# Reading a Strand-Pairing Interface on a BppU N-Terminal Domain

The target is the BppU N-terminal domain-containing protein from Dichotomicrobium thermohalophilum, or possibly one domain of it. The binder is a minibinder of 88 residues. Everything here, structures and outcomes alike, is computed by a prediction model; no assay has measured any of it.

Target sequence: MTTLNLEAATNADWRQPFKAIDASGGNLSLTGAKIRMDVRDRGGNDALSLAIGDGLTVTDAAAGEFELEVDREAMAAVAPGLYRFDLLIEIDGLALTAARGTVNIRDGVTAWGG

Starting binder sequence: DEEDEVNFYYGPFQFTIKFSKDVSDDEKEEILDALRDFFREKEDLDLGSVEALKALLKELREFIKEQGFDDEKLELRIQADGFLERLQ

Predicted starting complex, target first:
């Protein structure tokens, strides 16, 4: 399981491409896969809840490639802070915890309206 | 539901076996003993490749069916660690 410390901001799109791999570094095909990623505060409250078709997109299933994309409008609705996340992949009865760690969501300084 | 669920570990994998209510305690013990024998023969398994994982799942499903347990008698879920790379 991969540990990641991710960064995002309340005034910016959050984009992060990923590649799913096995322990040997071989590609993990995402054909037919379900992928979910929840971002929660210390109290266990959801800040973001992502899935394929809602913030996550498979870009090359055979290569194990997918990307996270949360637009800045959705990011602006999230309080700044340090959050926890995990990322789960389910394929044909096999459930994988692919990553876990933190998301530091910084308070954005620049405003788009001005 | 917790009475009908058993966890079994092999390497980095957690197998969750959920039995239907029609399966007796003797039948549960029989399949669990058979699974222990199955995994004892797998001491050389390469857990680091996708092909090995797929082959194991196929063999395990076939083995369970040969023991008389189809999808109506038990449900198998396998949990394991996965890995990611961040791309640019």
């Amino acid at each position: 399981m991969t540990t990641l410390n991710l960064e995002a901001a309340t005034n910016a799109d959050w984009r992060q491409p990923f590649k799913a791999i096995d322990a040997s570094g071989g590609n993990l095909s995402l054909t037919g896969a379900k992928i979910r990623m929840d971002v929660r505060d210390r109290g266990g409250n959801d800040a973001l809840s992502l899935a394929i078709g809602d913030g996550l997109t498979v870009t090359d299933a055979a290569a194990g490639e997918f990307e996270l994309e949360v637009d800045r409008e959705a990011m602006a609705a999230v309080a700044p802070g340090l959050y926890r996340f995990d990322l789960l992949i389910e394929i044909d009865g096999l459930a994988l915890t692919a990553a876990r760690g933190t998301v530091n969501i910084r308070d954005g300084v620049t405003a788009w309206g001005g | 539901d917790e009475e009908d669920e058993v966890n079994f570990y092999y390497g980095p994998f957690q197998f969750t076996i959920k039995f239907s209510k029609d399966v007796s305690d003797d039948e549960k013990e029989e399949i669990l003993d058979a699974l222990r024998d199955f995994f004892r023969e797998k001491e050389d398994l390469d857990l680091g490749s996708v092909e090995a994982l797929k082959a194991l799942l196929k063999e395990l499903r076939e083995f369970i069916k040969e023991q008389g347990f189809d999808d109506e008698k038990l449900e198998l879920r396998i949990q394991a660690d996965g890995f990611l790379e961040r791309l640019q």

The target offers two strands with exposed edges. One runs through Lys19 and Ile21, the other through Ala95 and Thr97. Around them lie greasy side chains, including Phe18, Leu28, Phe66 and Leu94, and a few charged ones, such as Asp92.

In the starting model, the binder's strand 3 (around Ala80) pairs with the target strand at Ala95, and its strand 4 (around Glu85) pairs with the one at Lys19. A short loop, Gly82 and Phe83, joins the two. Helix 2 and the loop before it cover Asp22, Ser24 and Leu28.

Each variant below changes the working design, meaning the favored design so far. Try to answer each question before reading on.

## Strand 3 and its partner strand

What happens if binder Asp81, at the end of strand 3, loses its charge but keeps its size, through D81N?

Prediction: the variant ranks lower, and the working design keeps Asp81. Asp81 lies against target Met1, while the model finds no reliable placement for Asn81. The lost negative charge may matter, though the contact with Met1 alone doesn't show why.

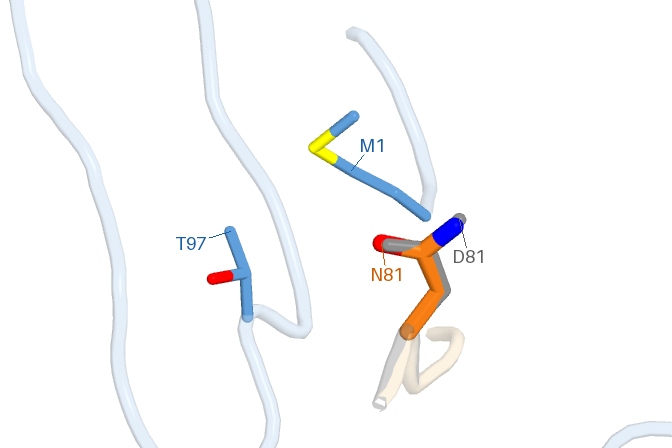
Close-up of D81N with target residues Met1 and Thr97; the old side chain is gray, the new one orange and the target's residues blue. Each close-up shows one of several predicted models, with close polar atoms joined by dashes; the text follows the consensus of the predictions, so the two can differ.

What if binder Ala80, in the middle of strand 3, gives up its only side-chain carbon, through A80G?

Prediction: the variant comes out ahead, and Gly80 joins the working design. Both residues form the same backbone hydrogen bonds with target Ala95 and Thr97. Binder Asp46 also gains a hydrogen bond to target Ser24. The smaller residue may simply sit more easily against the target strand.

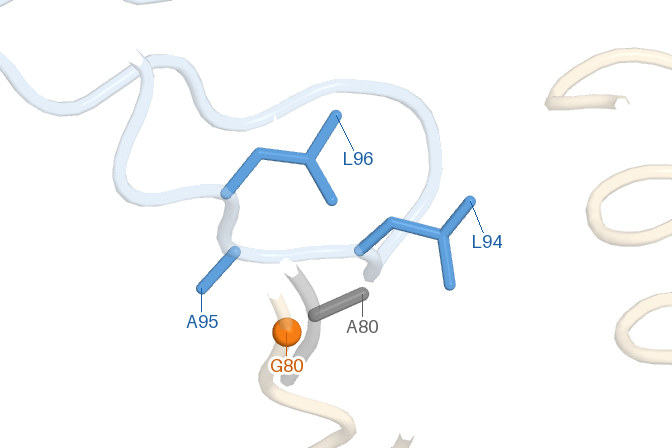
Close-up of A80G with target residues Leu94, Ala95 and Leu96.

Now suppose G80A restores the alanine while L84I reshapes a greasy side chain on strand 4. Does the pair help?

Prediction: this variant is predicted to bind far more weakly, so neither mutation is kept. In the working design, Gly80 pairs with Ala95 and Thr97, and Leu84 fills a pocket formed by target Phe18, Ala20, Phe66, Leu87, Ala98 and Ala99. The model is unsure where either new residue goes. The added bulk at position 80 may contribute, but the two mutations can't be separated here.

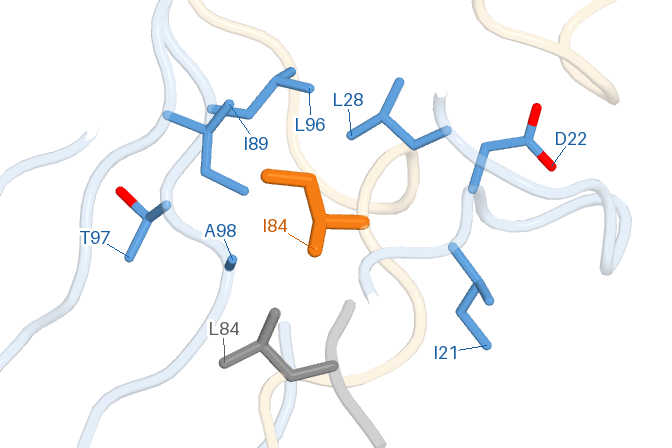
Close-up of L84I, with the variant laid onto the earlier design's pose, near target residues Ile21, Leu28, Leu96 and Ala98.

## The connecting loops and strand 4

Can larger side chains add contact? One variant combines G48K in the loop before helix 2, G82L in the loop between the strands, and E85W on strand 4.

Prediction: predicted affinity decreases by a large margin, and the working design is unchanged. Gly48 forms backbone hydrogen bonds with target Ala23 and Ser24, Gly82 with Met1 and Thr97, and Glu85 with Lys19. None of the three replacements gets a trustworthy position. Bulk where glycine sat is a plausible problem, but the blame can't be divided.

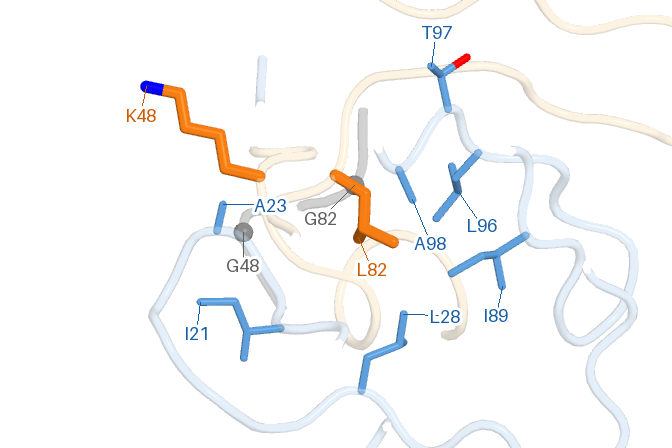
Close-up of G82L and G48K with target residues Ile21, Ala23, Leu28 and Leu96.

What if aromatic residues go in at two separate places, K54Y on helix 2 and E85W on strand 4?

Prediction: the variant falls far behind, and both mutations are dropped. Lys54 only grazes target Ser29, Ile91, Asp92 and Leu94, so it has little to lose. Glu85 has more: a backbone pairing with Lys19 and contact with Ile21. With no dependable pose for the new side chains, the likeliest reading is that a large tryptophan disturbs the strand, though Tyr54 isn't cleared.

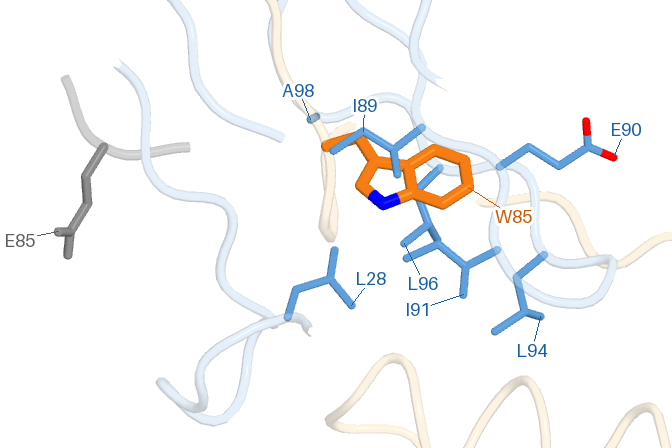
Close-up of E85W, with the variant laid onto the earlier design's pose, near target residues Leu28, Ile91, Leu94 and Leu96.

Next come three milder changes together: G82S in the loop, with L84I and L87F on strand 4. Are they easier to accept?

Prediction: the variant is predicted to weaken binding greatly, and none of the three is carried forward. The working design has Gly82 paired with Met1 and Thr97, Leu84 in its greasy pocket, and Leu87 paired with Pro17 and touching Phe18, Lys19 and Glu65. The model places none of the new residues confidently. Phenylalanine's extra size may be hard to fit at position 87, but nothing isolates it.

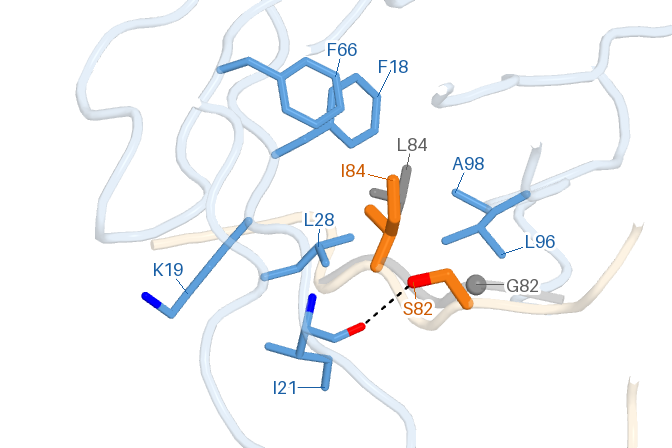
Close-up of L84I and G82S with target residues Phe18, Ile21, Phe66 and Ala98.

What does the smallest possible addition at the loop glycine do, with G82A alone?

Prediction: the variant stays level with the working design, which keeps Gly82. Ala82 retains the backbone bonds with Met1 and Thr97 and gains contact with Leu96 and Ala98. Elsewhere, the hydrogen bonds from Asp46 and the Gly48 backbone to Ser24 disappear, as does Phe83's contact with Asp22. The gains and losses may roughly cancel.

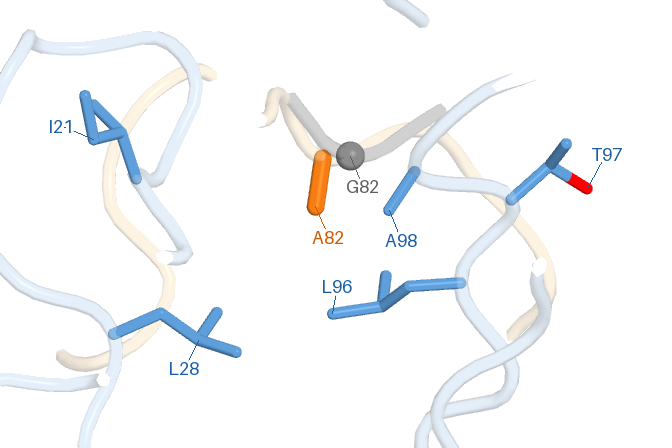
Close-up of G82A with target residues Ile21, Leu28, Leu96 and Ala98.

## Helix 2 alongside the strands

Helix 2 now takes a greasy residue through K54L, while strand 4 takes L84I. How does this pair fare?

Prediction: the variant ranks higher, and both mutations enter the working design. Lys54 merely brushes the target, whereas Leu54 rests against Ile91 and Leu94. Ile84 keeps its backbone hydrogen bond to Thr2 and its contacts with Phe18, Ala20, Phe66 and Ala99, and it reaches Thr2 and Leu4 as well. Two hydrogen bonds to Ser24 are lost. A greasy side chain suits the greasy patch at Leu94, which may explain part of the gain, but the credit is shared.

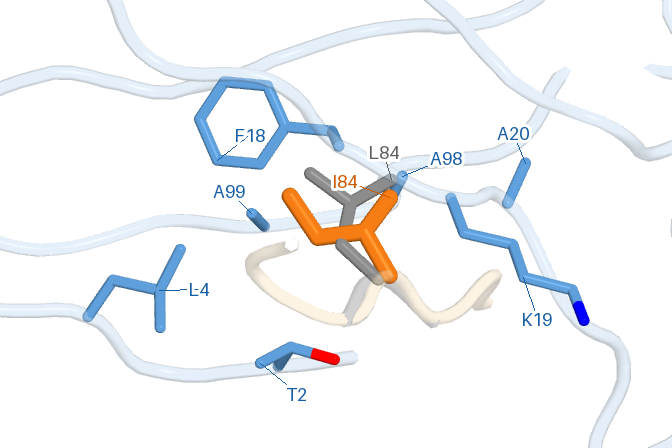
Close-up of L84I with target residues Thr2, Leu4, Phe18 and Ala99.

Would R77K on strand 3, which keeps the positive charge, combine well with a greasy E85I on strand 4?

Prediction: binding is predicted to be far weaker, and the working design stands. Lys77, like Arg77, makes only light contact. Ile85 is more revealing: it takes over the pocket of Phe18, Ala20, Phe66 and Ala99 that Ile84 had occupied. Meanwhile Gly82 loses its backbone bonds with Met1 and Thr97. A greasy residue at 85 seems to compete for the pocket at the cost of strand pairing.

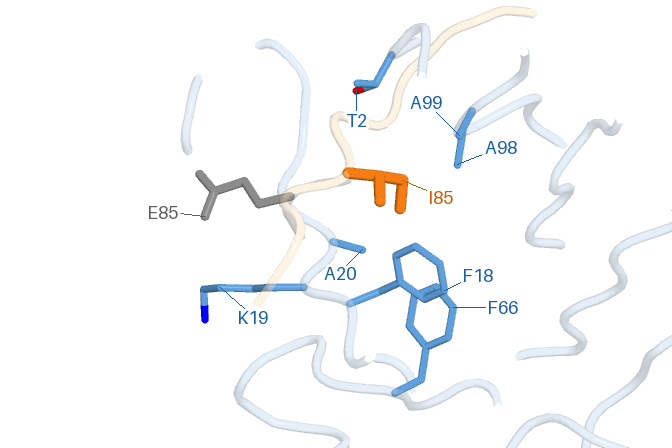
Close-up of E85I with target residues Phe18, Ala20, Phe66 and Ala99.

## Strand 3, the loop and their neighbors

Isoleucine and methionine are both greasy. Is I78M on strand 3 a neutral exchange?

Prediction: the variant ranks far lower, so Ile78 stays. Ile78 pairs through its backbone with target Gly93 and Ala95 and lies against Leu94. Met78 has no settled pose. Its longer, more flexible side chain may suit this spot less well than the compact isoleucine.

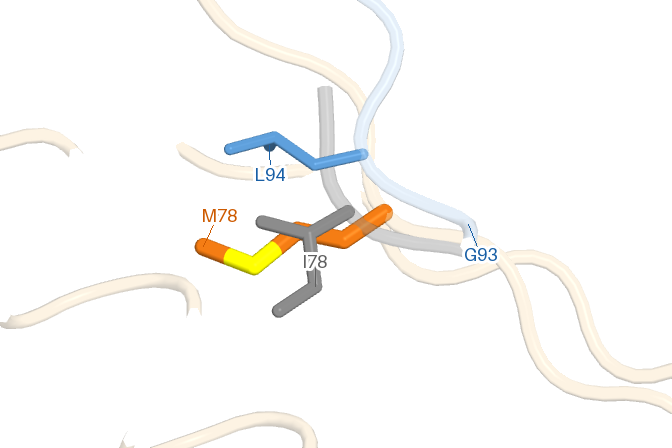
Close-up of I78M with target residues Gly93 and Leu94.

What about L54F on helix 2, F83A in the loop and E85Y on strand 4, all at once?

Prediction: the variant comes out far behind, and the working design is retained. Leu54 touches Ile91 and Leu94, Phe83 covers Met1, Ile21 and Ala23, and Glu85 pairs with Lys19. The model can't position their replacements with confidence. Alanine is too small to cover what phenylalanine covers, one possible cause among three.

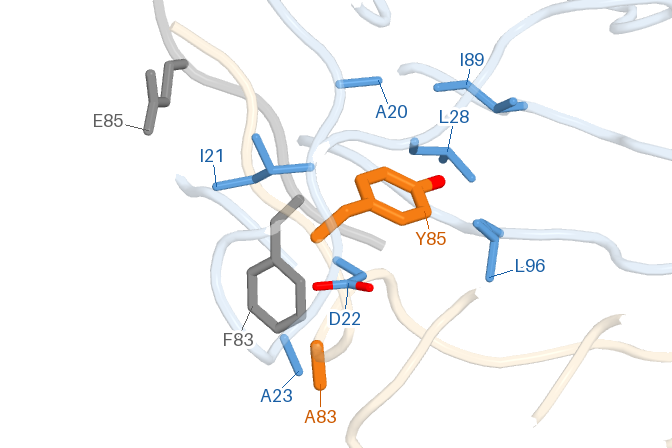
Close-up of E85Y and F83A, with the variant laid onto the earlier design's pose, near target residues Ile21, Ala23, Leu28 and Leu96.

Suppose the loop and strand 4 both become aliphatic, through F83I and E85L. Does more grease mean more grip?

Prediction: no; predicted affinity decreases sharply, and neither mutation is kept. Yet contacts are plentiful. Ile83 touches Ala20, Leu28, Ile89, Leu96 and Ala98, and Leu85 enters the Phe18 and Phe66 pocket. As with E85I, however, Gly82 loses its bonds with Met1 and Thr97. That lost pairing may outweigh the added greasy contact.

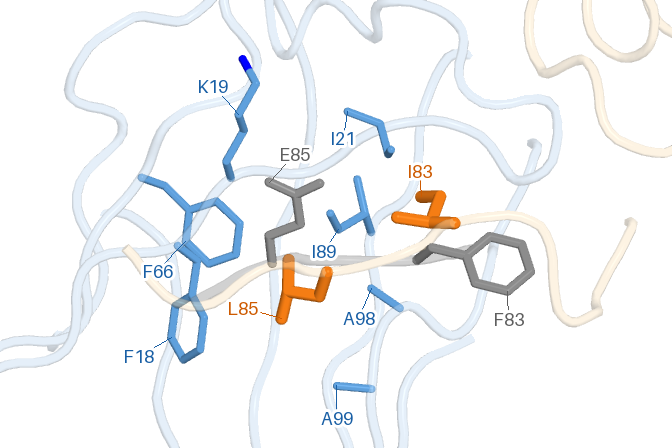
Close-up of F83I and E85L with target residues Phe18, Ile21, Phe66 and Ala99.

Three conservative changes follow: R61K on helix 2, and I78M and D81E on strand 3. Does preserving charge and greasiness preserve binding?

Prediction: the variant ranks lower, and the working design remains as it was. Arg61 forms a salt bridge with target Asp92 and a hydrogen bond to its backbone; Lys61 keeps only the hydrogen bond. Met78 holds the same contacts as Ile78, and Glu81 even gains a hydrogen bond to the backbone of Met1. The missing salt bridge is a reasonable suspect, but the mutations aren't separated.

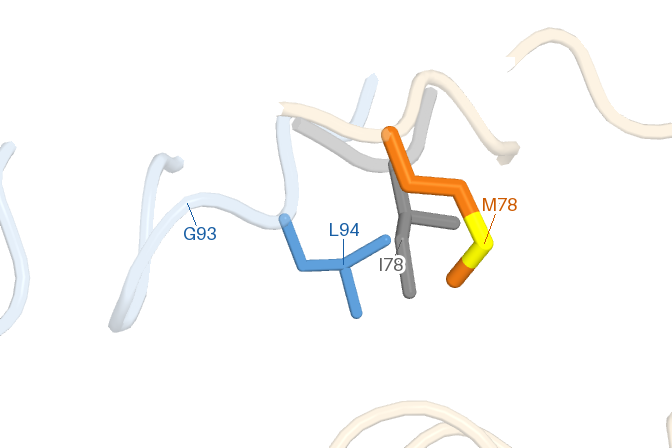
Close-up of I78M with target residues Gly93 and Leu94.

## The far end of strand 4

Binder Arg86 is long and charged. What if R86L makes it greasy?

Prediction: the variant is about even with the working design, so Arg86 stays for now. Arg86 lies along Leu4, Gln16 and Phe18, while Leu86 moves into the pocket of Phe18, Ala20, Phe66, Leu87, Ala98 and Ala99. Asp81 gains a salt bridge with target Arg100, but Phe83 loses Met1 and Ile21. Leucine suits the greasy pocket, and the losses in the loop may offset that benefit.

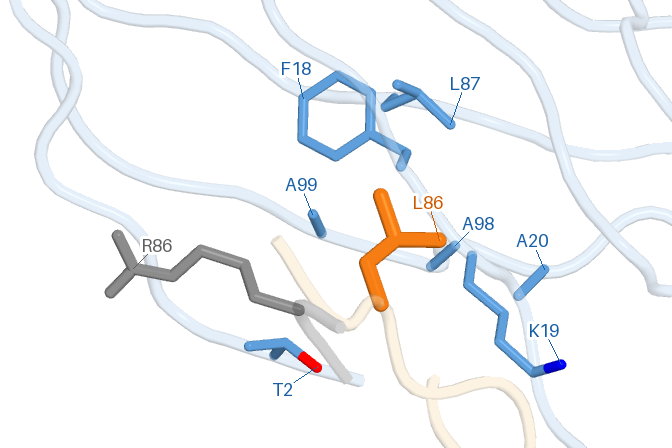
Close-up of R86L, with the old binder laid onto the new pose, near target residues Thr2, Phe18, Ala20 and Ala99.

Now R86L returns with two polar partners, G48S before helix 2 and F83D in the loop. Does the company matter?

Prediction: this variant is predicted to bind more tightly, and all three mutations join the working design. Leu86 again occupies the Phe18 and Phe66 pocket. Asp83 pairs with the backbone of Ala23, in place of Phe83's pairing with Ile21. Ser48 barely meets the target, but neighboring Ser49 now touches Ala23 and Ser24, and the Glu51 backbone bonds to Asp22. Since R86L alone only breaks even, the gain seems to need G48S, F83D or both. Perhaps a small polar residue suits the loop better once Leu86 holds the pocket.

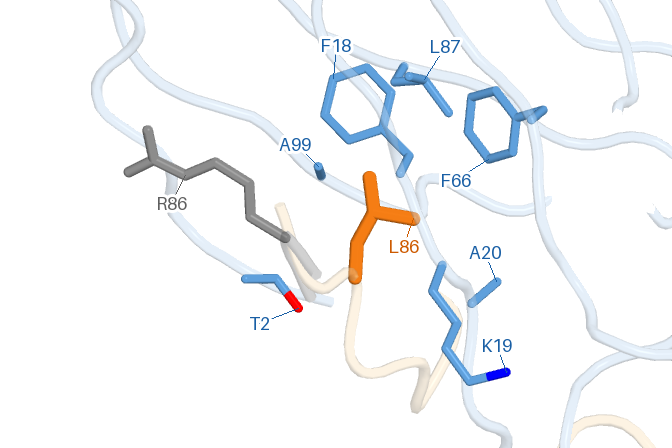
Close-up of R86L, with the old binder laid onto the new pose, near target residues Phe18, Ala20, Phe66 and Leu87.

## The start of helix 2 and the middle of strand 3

Threonine is close to valine in size but carries a hydroxyl group. Can V50T on helix 2 pass unnoticed?

Prediction: the variant comes out behind, and Val50 stays. Both residues form a backbone hydrogen bond to Asp22 and touch Leu28, but Thr50 exchanges contact with Asp22 and Leu96 for contact with Leu94. Ser49 also leaves Ala23 and Ser24. A polar group is probably less at home among these leucines.

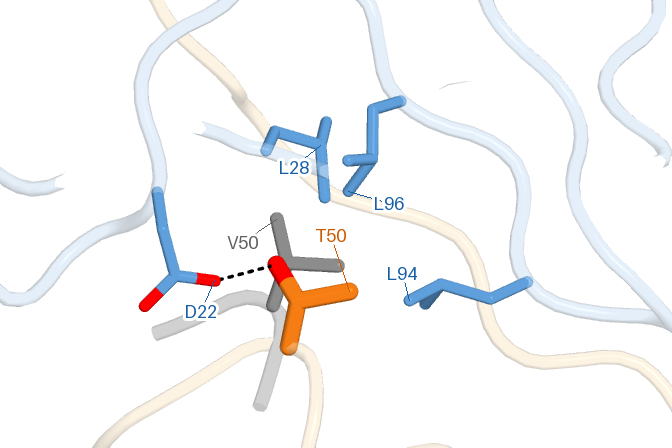
Close-up of V50T with target residues Asp22, Leu28, Leu94 and Leu96.

Strand 4 and the loop have changed since I78M was tried alone. Does the new setting make room for methionine?

Prediction: the variant is predicted to bind much more weakly, and Ile78 is kept. Met78 retains the backbone pairing with Gly93 and Ala95 and the contact with Leu94, so its own contacts don't explain the drop. Ser49 loses its contacts with Ala23 and Ser24, but whether that is cause or consequence is unclear.

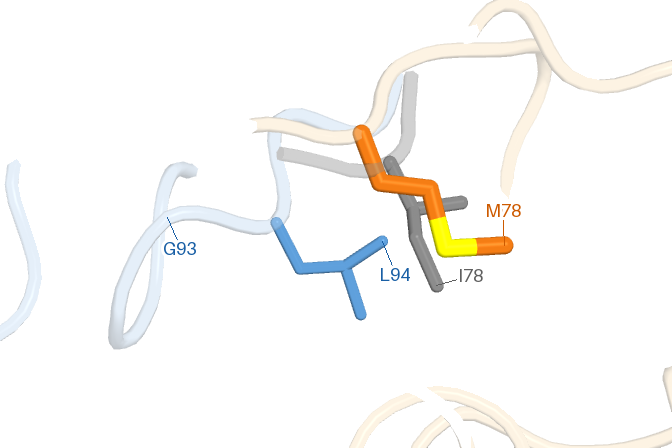
Close-up of I78M with target residues Gly93 and Leu94.

## The resulting design and what this target wants

The overall best is the working design that gained G48S, F83D and R86L, on top of A80G, K54L and L84I. It is predicted to bind far more tightly than the starting design.

Final binder sequence: DEEDEVNFYYGPFQFTIKFSKDVSDDEKEEILDALRDFFREKEDLDLSSVEALLALLKELREFIKEQGFDDEKLELRIQGDGDIELLQ

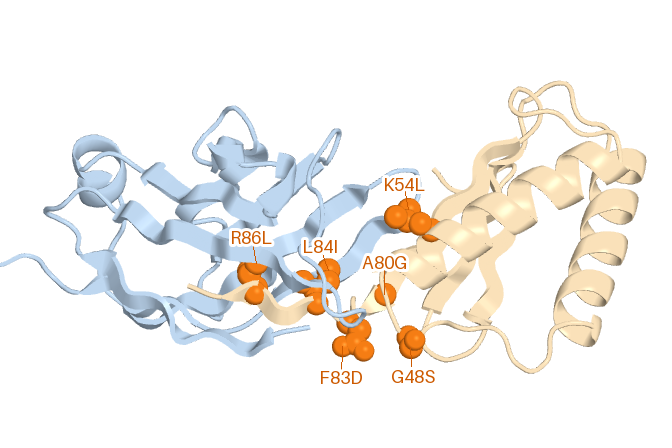
The whole final complex, with the target in pale blue, the binder in pale orange and the side chains that differ from the start as orange spheres.

The predictions favor a binder that first protects its strand pairing. At position 80, glycine comes out ahead of alanine. At 82, glycine and alanine are level, while serine and leucine appear only in variants that fall far behind. At 78, isoleucine is the clear preference: methionine alone ranks far lower in two different settings.

Strand 4 wants its greasy residues in particular places. Leucine at 86 fills the Phe18 and Phe66 pocket, though it pays off only alongside G48S and F83D, and isoleucine works at 84 in the final setting. Position 85 is best left as glutamate. Tryptophan, tyrosine, isoleucine and leucine all accompany large losses there, though never as the only mutation. Phenylalanine at 87 is also doubtful, on the strength of one combined variant.

On helix 2, the predictions favor valine at 50 and leucine at 54, facing the target's leucines; aromatic residues at 54 appear only in failing combinations. Arginine at 61 can form a salt bridge with Asp92, and lysine there is unproven. Aspartate at 81 ranks above asparagine, and in the final model it forms a salt bridge with Arg100. In the loops, serine at 48 and aspartate at 83 belong to the favored combination, but their separate effects are unknown.

The broader caution is that extra greasy contact isn't enough. Where it comes with lost backbone pairing at Gly82, the predictions turn sharply against the design.